# Substitutions in a minibinder against an SsgA family regulator

The target was an SsgA family sporulation and cell division regulator from Amycolatopsis.

Target sequence: MTTIEFTVHVLVETGQAAVNGRYDAAEPYAISFGFPGADWAISRDMLAEALRDGQAGIGDVRVTARGDLITVGLSSPDGCGWVVFRRDDLAELVSRTFDTVRPGTEGDALDWSAAAEVFPGVSFR

Starting binder sequence: MKKLKKGISLFRLEQILIEGMKRIKDKKQRELFLKQAEEILREDGIDPEDFYEEVKKRYGDFLN

Structure prediction before any mutation:
Amino acid sequence: MTTIEFTVHVLVETGQAAVNGRYDAAEPYAISFGFPGADWAISRDMLAEALRDGQAGIGDVRVTARGDLITVGLSSPDGCGWVVFRRDDLAELVSRTFDTVRPGTEGDALDWSAAAEVFPGVSFR
Amino acid sequence: MKKLKKGISLFRLEQILIEGMKRIKDKKQRELFLKQAEEILREDGIDPEDFYEEVKKRYGDFLN
């Protein structure tokens, strides 16, 4: 079991912030961020798409790249917010997660024992 | 991301669904899996069809 713990520096509405986060290989599609006010799990593939194509996201999370800045818009029933990453910082983080669980191998990394507890009688082979 | 009454996050349910449908080949097992996923979603007031459409936008048609 492999967990990456990291700190990234971001810009939020109230100024600069250091954000702690985690990537757990047993939850290979998500990167967890401890943003001010709330923890968020954001799709690794969504962040990669935004870095590649300039924008990504639907629903709660929208990601837009402009120059050296990546803006992540976050929506919830309690309100909206945004977090701005430096492109290089986010790209490095995403690259580290792909080095930890390579694309196409996510199914091998998932904790299927835990999944089986949620789905009684289902066999995940 | 919202934590469901079953004790699993919606995003984690999404991950299990996507990869589970790739792993399960038996028709009865796939039906049981999807039935249970829908029960989990409905227990928290989430329309399974709305959820599936959002997941399909991100990962493609995973129900097949």

All structures and binding effects were computed rather than measured, and may be mistaken.

## Mutant 1

The binder substitution was R to K at position 58, in helix 3, where arginine grazed target S43, M46 and I58. Computed binding went down, and the starting design remained the incumbent. The mutant could not be placed reliably, leaving no contacts to interpret, though the result suggested that positive charge alone was insufficient here.

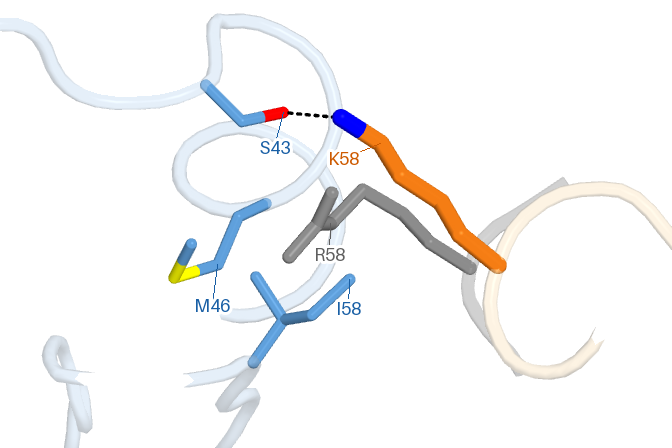
R to K at position 58, with the old side chain in gray, the new one in orange, and target S43, M46 and I58 in blue. Each close-up shows one of several predicted models, with close polar atoms joined by dashes; the text counts only contacts that most of the models share.

## Mutant 2

I to M at position 40, in helix 2, accompanied E to S at position 54, in helix 3. The original residues touched target F119 and I58, respectively. Computed binding was essentially unchanged, and the incumbent stayed. Methionine reached target V118 as well as F119, while serine only brushed I58, so small gains and losses may have cancelled.

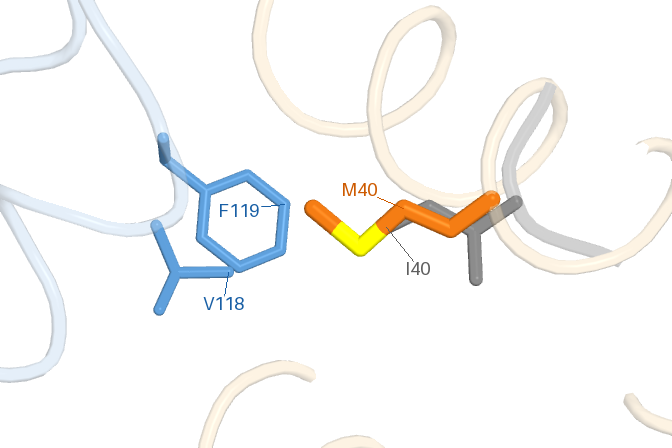
I to M at position 40, beside target V118 and F119.

## Mutant 3

This mutant combined K to R at position 6 with E to A at position 19. The loop lysine lay against target V118. The glutamate, in helix 1, hydrogen-bonded to target Y29, touched G107, L110 and W112, and sat near E106.

The pair was predicted to boost binding greatly and became the incumbent. Arginine scarcely reached target V118, alanine retained Y29, L110 and W112, and binder Q15 gained a hydrogen bond to the target Y29 backbone. Removing a carboxylate from hydrophobic surroundings near another negative charge probably helped, although neither substitution was tested alone.

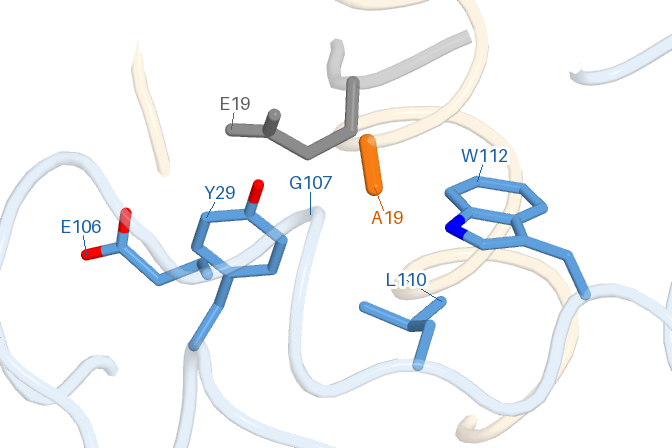
E to A at position 19, among target Y29, E106, L110 and W112.

## Mutant 4

R to W at position 23, in helix 1, came with Q to M at position 29, in helix 2. Arginine touched target W112 and F124 and hydrogen-bonded to the F124 backbone; glutamine bonded to the G121 and S123 backbone. The calculation strongly disfavored the pair. Tryptophan lay against target T105, G107 and D108, and methionine against V122 and S123, apparently poor compensation for the lost hydrogen bonds.

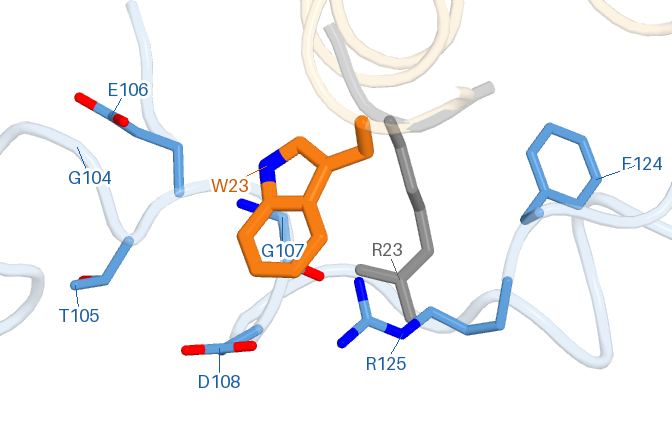
R to W at position 23, near target T105, G107, D108 and F124.

## Mutant 5

The substitutions were Q to G at position 15, in helix 1, and R to F at position 58. Glutamine touched target E27 and bonded to the Y29 backbone. Arginine now formed a salt bridge with target D60 and, through its backbone, a hydrogen bond to S43.

Computed binding went down sharply. Phenylalanine met target M46 and I58, but those polar bonds disappeared, and glycine made little contact. Glycine's flexibility may also have destabilized the helix.

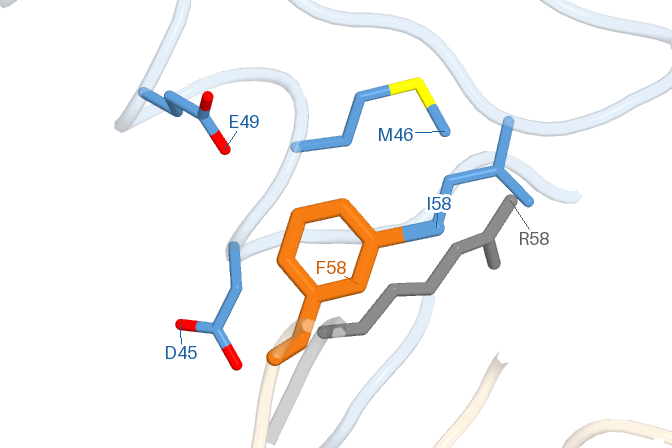
R to F at position 58, near target M46 and I58, with the old binder overlaid on the new pose.

## Mutant 6

Q to V at position 15 replaced only the glutamine adjoining target E27 and Y29. The mutant was predicted to bind far more weakly. No trustworthy arrangement of the complex emerged, but valine's side chain cannot hydrogen-bond and its branching suits helices poorly, either of which could have mattered.

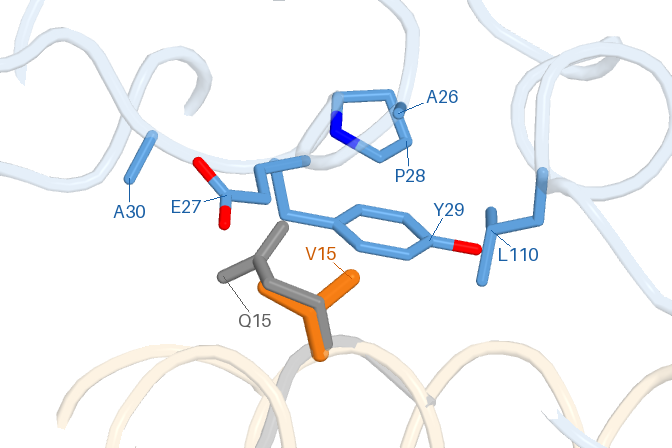
Q to V at position 15, overlaid on the earlier pose beside target E27, P28 and Y29.

## Mutant 7

I to W at position 16, in helix 1, was paired with Y to S at position 59, in helix 3. Isoleucine contacted target A115 and F119, and tyrosine contacted Y29, A30 and S43. The pair was predicted to diminish binding greatly. Tryptophan added target A114 and V118, whereas serine merely skimmed D45. Lost tyrosine packing, excess tryptophan bulk or both may have been responsible.

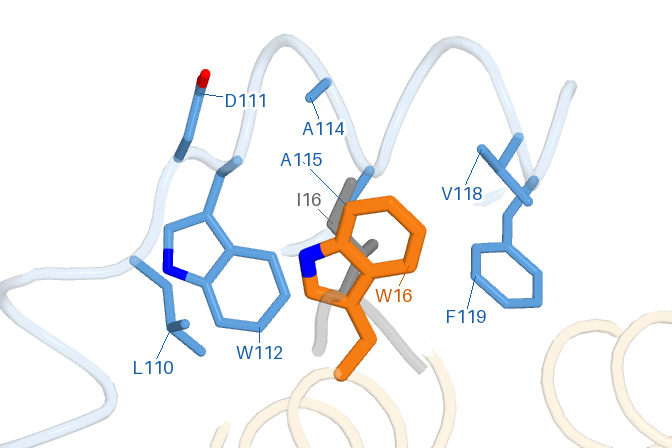
I to W at position 16, among target A114, A115, V118 and F119.

## Mutant 8

Q to M at position 15 and I to L at position 40 replaced the glutamine bonded to target Y29 and the isoleucine touching F119. The mutant was heavily disfavored by the calculation. Leucine kept target F119 and methionine touched Y29 and E106, but the binder shifted, perhaps because the backbone hydrogen bond no longer anchored it.

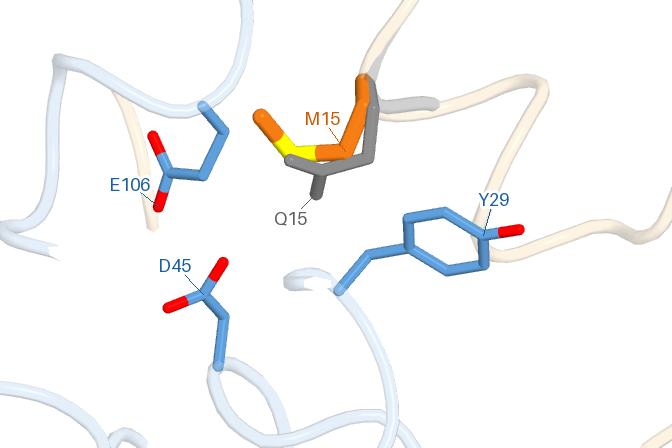
Q to M at position 15, near target Y29 and E106, with the old binder overlaid on the new pose.

## Mutant 9

F to L at position 11 altered a helix 1 residue resting on target E27, A30 and A41. Computed binding went up, making this the incumbent. Leucine kept target E27 and A41 but lost A30, while binder R12 gained a salt bridge with target D24. The smaller side chain may have let the helix settle more comfortably.

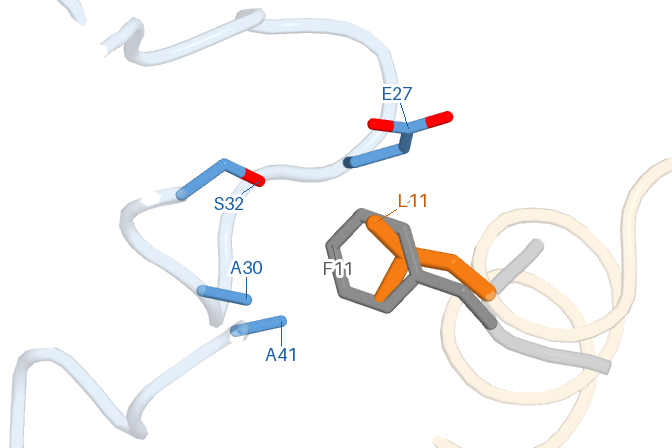
F to L at position 11, beside target E27, A30, S32 and A41.

## Mutant 10

R to I at position 12, in helix 1, accompanied I to Y at position 40. Arginine formed salt bridges with target D24 and E27, and binder I40 touched target F119. Computed binding fell steeply. The binder moved, with its I12 against target A30, A41, I42 and S43 and its Y40 hydrogen-bonded to the target V118 backbone. Either the lost salt bridges or the bulkier tyrosine could have displaced it.

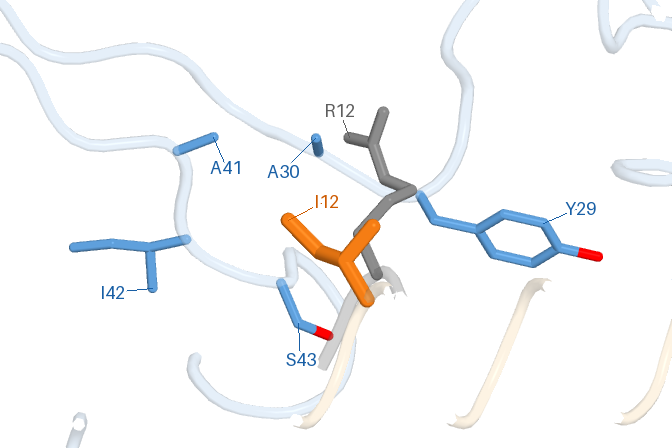
R to I at position 12, near target A30, A41, I42 and S43, with the old binder overlaid on the new pose.

## Mutant 11

Q to Y at position 15 came with L to F at position 32, in helix 2. Glutamine contacted target E27, P28 and Y29, and leucine contacted G121 and V122. The mutant was predicted to bind much more weakly. Phenylalanine kept leucine's partners, while tyrosine reached target L110 but lacked the Y29 backbone bond, again a plausible cause.

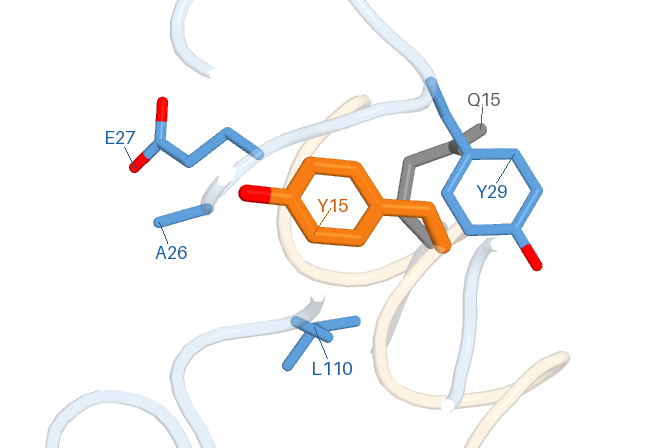
Q to Y at position 15, near target E27, Y29 and L110, with the old binder overlaid on the new pose.

## Mutant 12

R to K at position 6 and A to E at position 19 restored two starting residues. Arginine had grazed target V118, and alanine had touched Y29, L110 and W112. The calculation disfavored the reversal. Lysine regained its packing and glutamate hydrogen-bonded to target Y29 and the G107 backbone, but repulsion from E106 and the cost of burying a charge probably outweighed these gains.

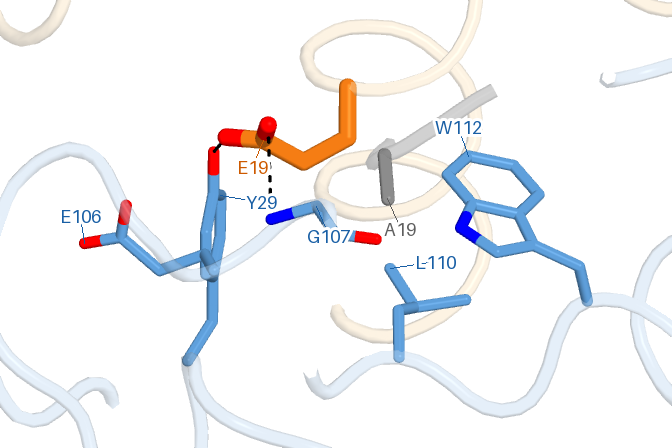
A to E at position 19, among target Y29, E106, G107 and W112.

## Mutant 13

R to K at position 23 was combined with F to Y at position 33, in helix 2. Arginine engaged target W112 and F124, while phenylalanine nestled among F119, V122 and F124. The pair was predicted to diminish binding severely. The modelled complex was too uncertain to show why; lysine's shorter reach or a hydroxyl in a hydrophobic cluster might have contributed.

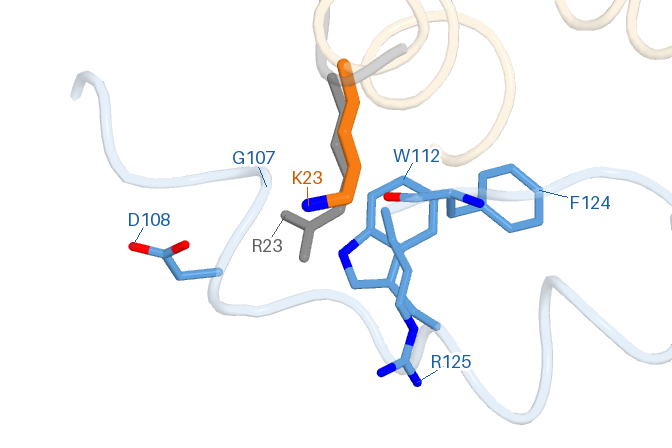
R to K at position 23, near target W112 and F124.

## Mutant 14

L to F at position 63 changed a loop residue with no persistent target contact. The calculation was indifferent, and leucine stayed. Phenylalanine found no lasting partner either, consistent with a position outside the interface.

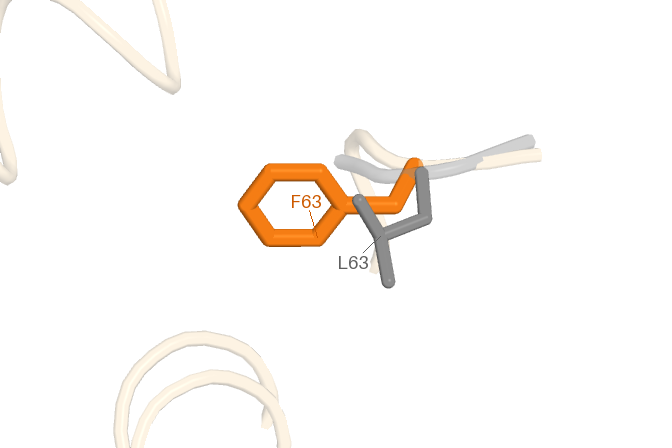
L to F at position 63, with no target residue near enough to draw.

## Mutant 15

G to A at position 20 added a methyl group where helix 1 lightly touched target W112 and F124. Computed binding held about level, and glycine was retained. Alanine fitted against both rings, but binder Q29 lost its bond to target G121 and binder Q36 its packing with target P120, possibly offsetting the gain.

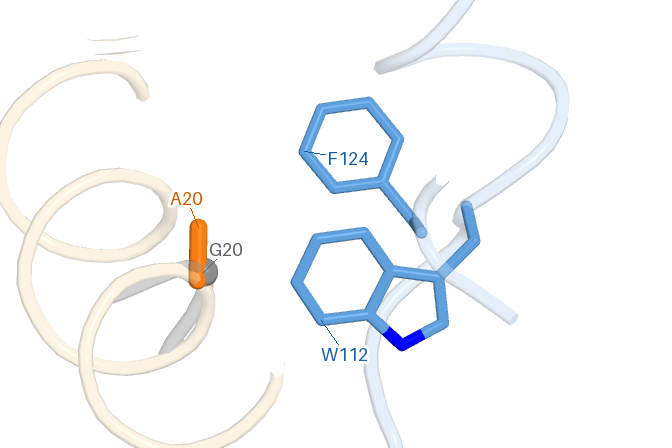
G to A at position 20, beside target W112 and F124.

## Mutant 16

R to W at position 12 accompanied A to L at position 37, in helix 2. Arginine formed salt bridges with target D24 and E27, and alanine touched F119.

The mutant was predicted to bind more tightly and became the incumbent. Tryptophan lay against target A115 and V118, leucine touched F119, and binder S9 gained a hydrogen bond to target E27. Better hydrophobic burial may have more than repaid the lost salt bridges, though neither substitution could be credited separately.

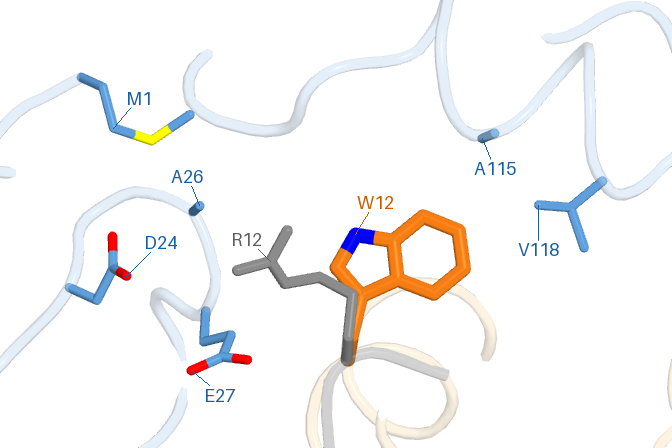
R to W at position 12, with target D24, E27, A115 and V118.

## Mutant 17

I to T at position 16 replaced a side chain now touching target L110, W112 and F119. Predicted binding scarcely moved, and the incumbent stood. Threonine made only glancing contacts, but binder W12 reached target F119 and binder A19 regained target L110, so neighbors may have compensated.

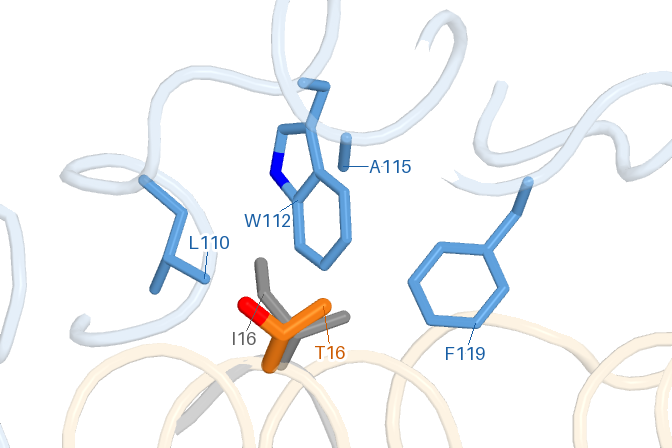
I to T at position 16, among target L110, W112, A115 and F119.

## The final design and what the predictions favored

The best design was mutant 16, which differed from the start by carrying R6, L11, W12, A19 and L37, and was predicted to bind far more tightly through a confidently modelled interface.

Final binder sequence: MKKLKRGISLLWLEQILIAGMKRIKDKKQRELFLKQLEEILREDGIDPEDFYEEVKKRYGDFLN

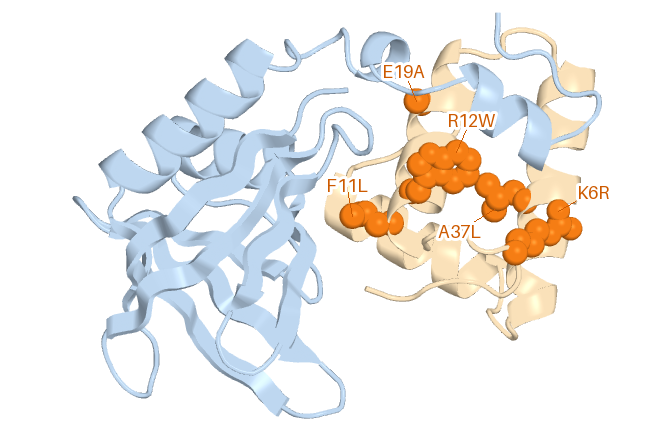
The final complex, with the target in pale blue, the binder in pale orange and the substituted side chains as orange spheres.

The predictions favored hydrophobic coverage of the target's C-terminal region. Binder L13, I16, F33, L37 and I40 surrounded target F119, while binder W12 covered target A115 and V118. Elsewhere, smaller nonpolar residues suited the binder: leucine over phenylalanine at position 11 and, judging from paired substitutions, alanine over glutamate at position 19, near target E106.

They also favored specific polar anchors. Binder Q15 bonded to the target Y29 backbone, and every mutant replacing it was strongly disfavored, although only valine was tested alone. Binder R23 and Q29 held the backbone of the target's tail, binder R58 paired with target D60, and binder Y59 supplied aromatic packing beside target Y29.

The changes to avoid, by these calculations, were replacing those anchors, even arginine with lysine, and placing a negative charge at position 19. Extra contacts alone did not reliably improve predicted binding.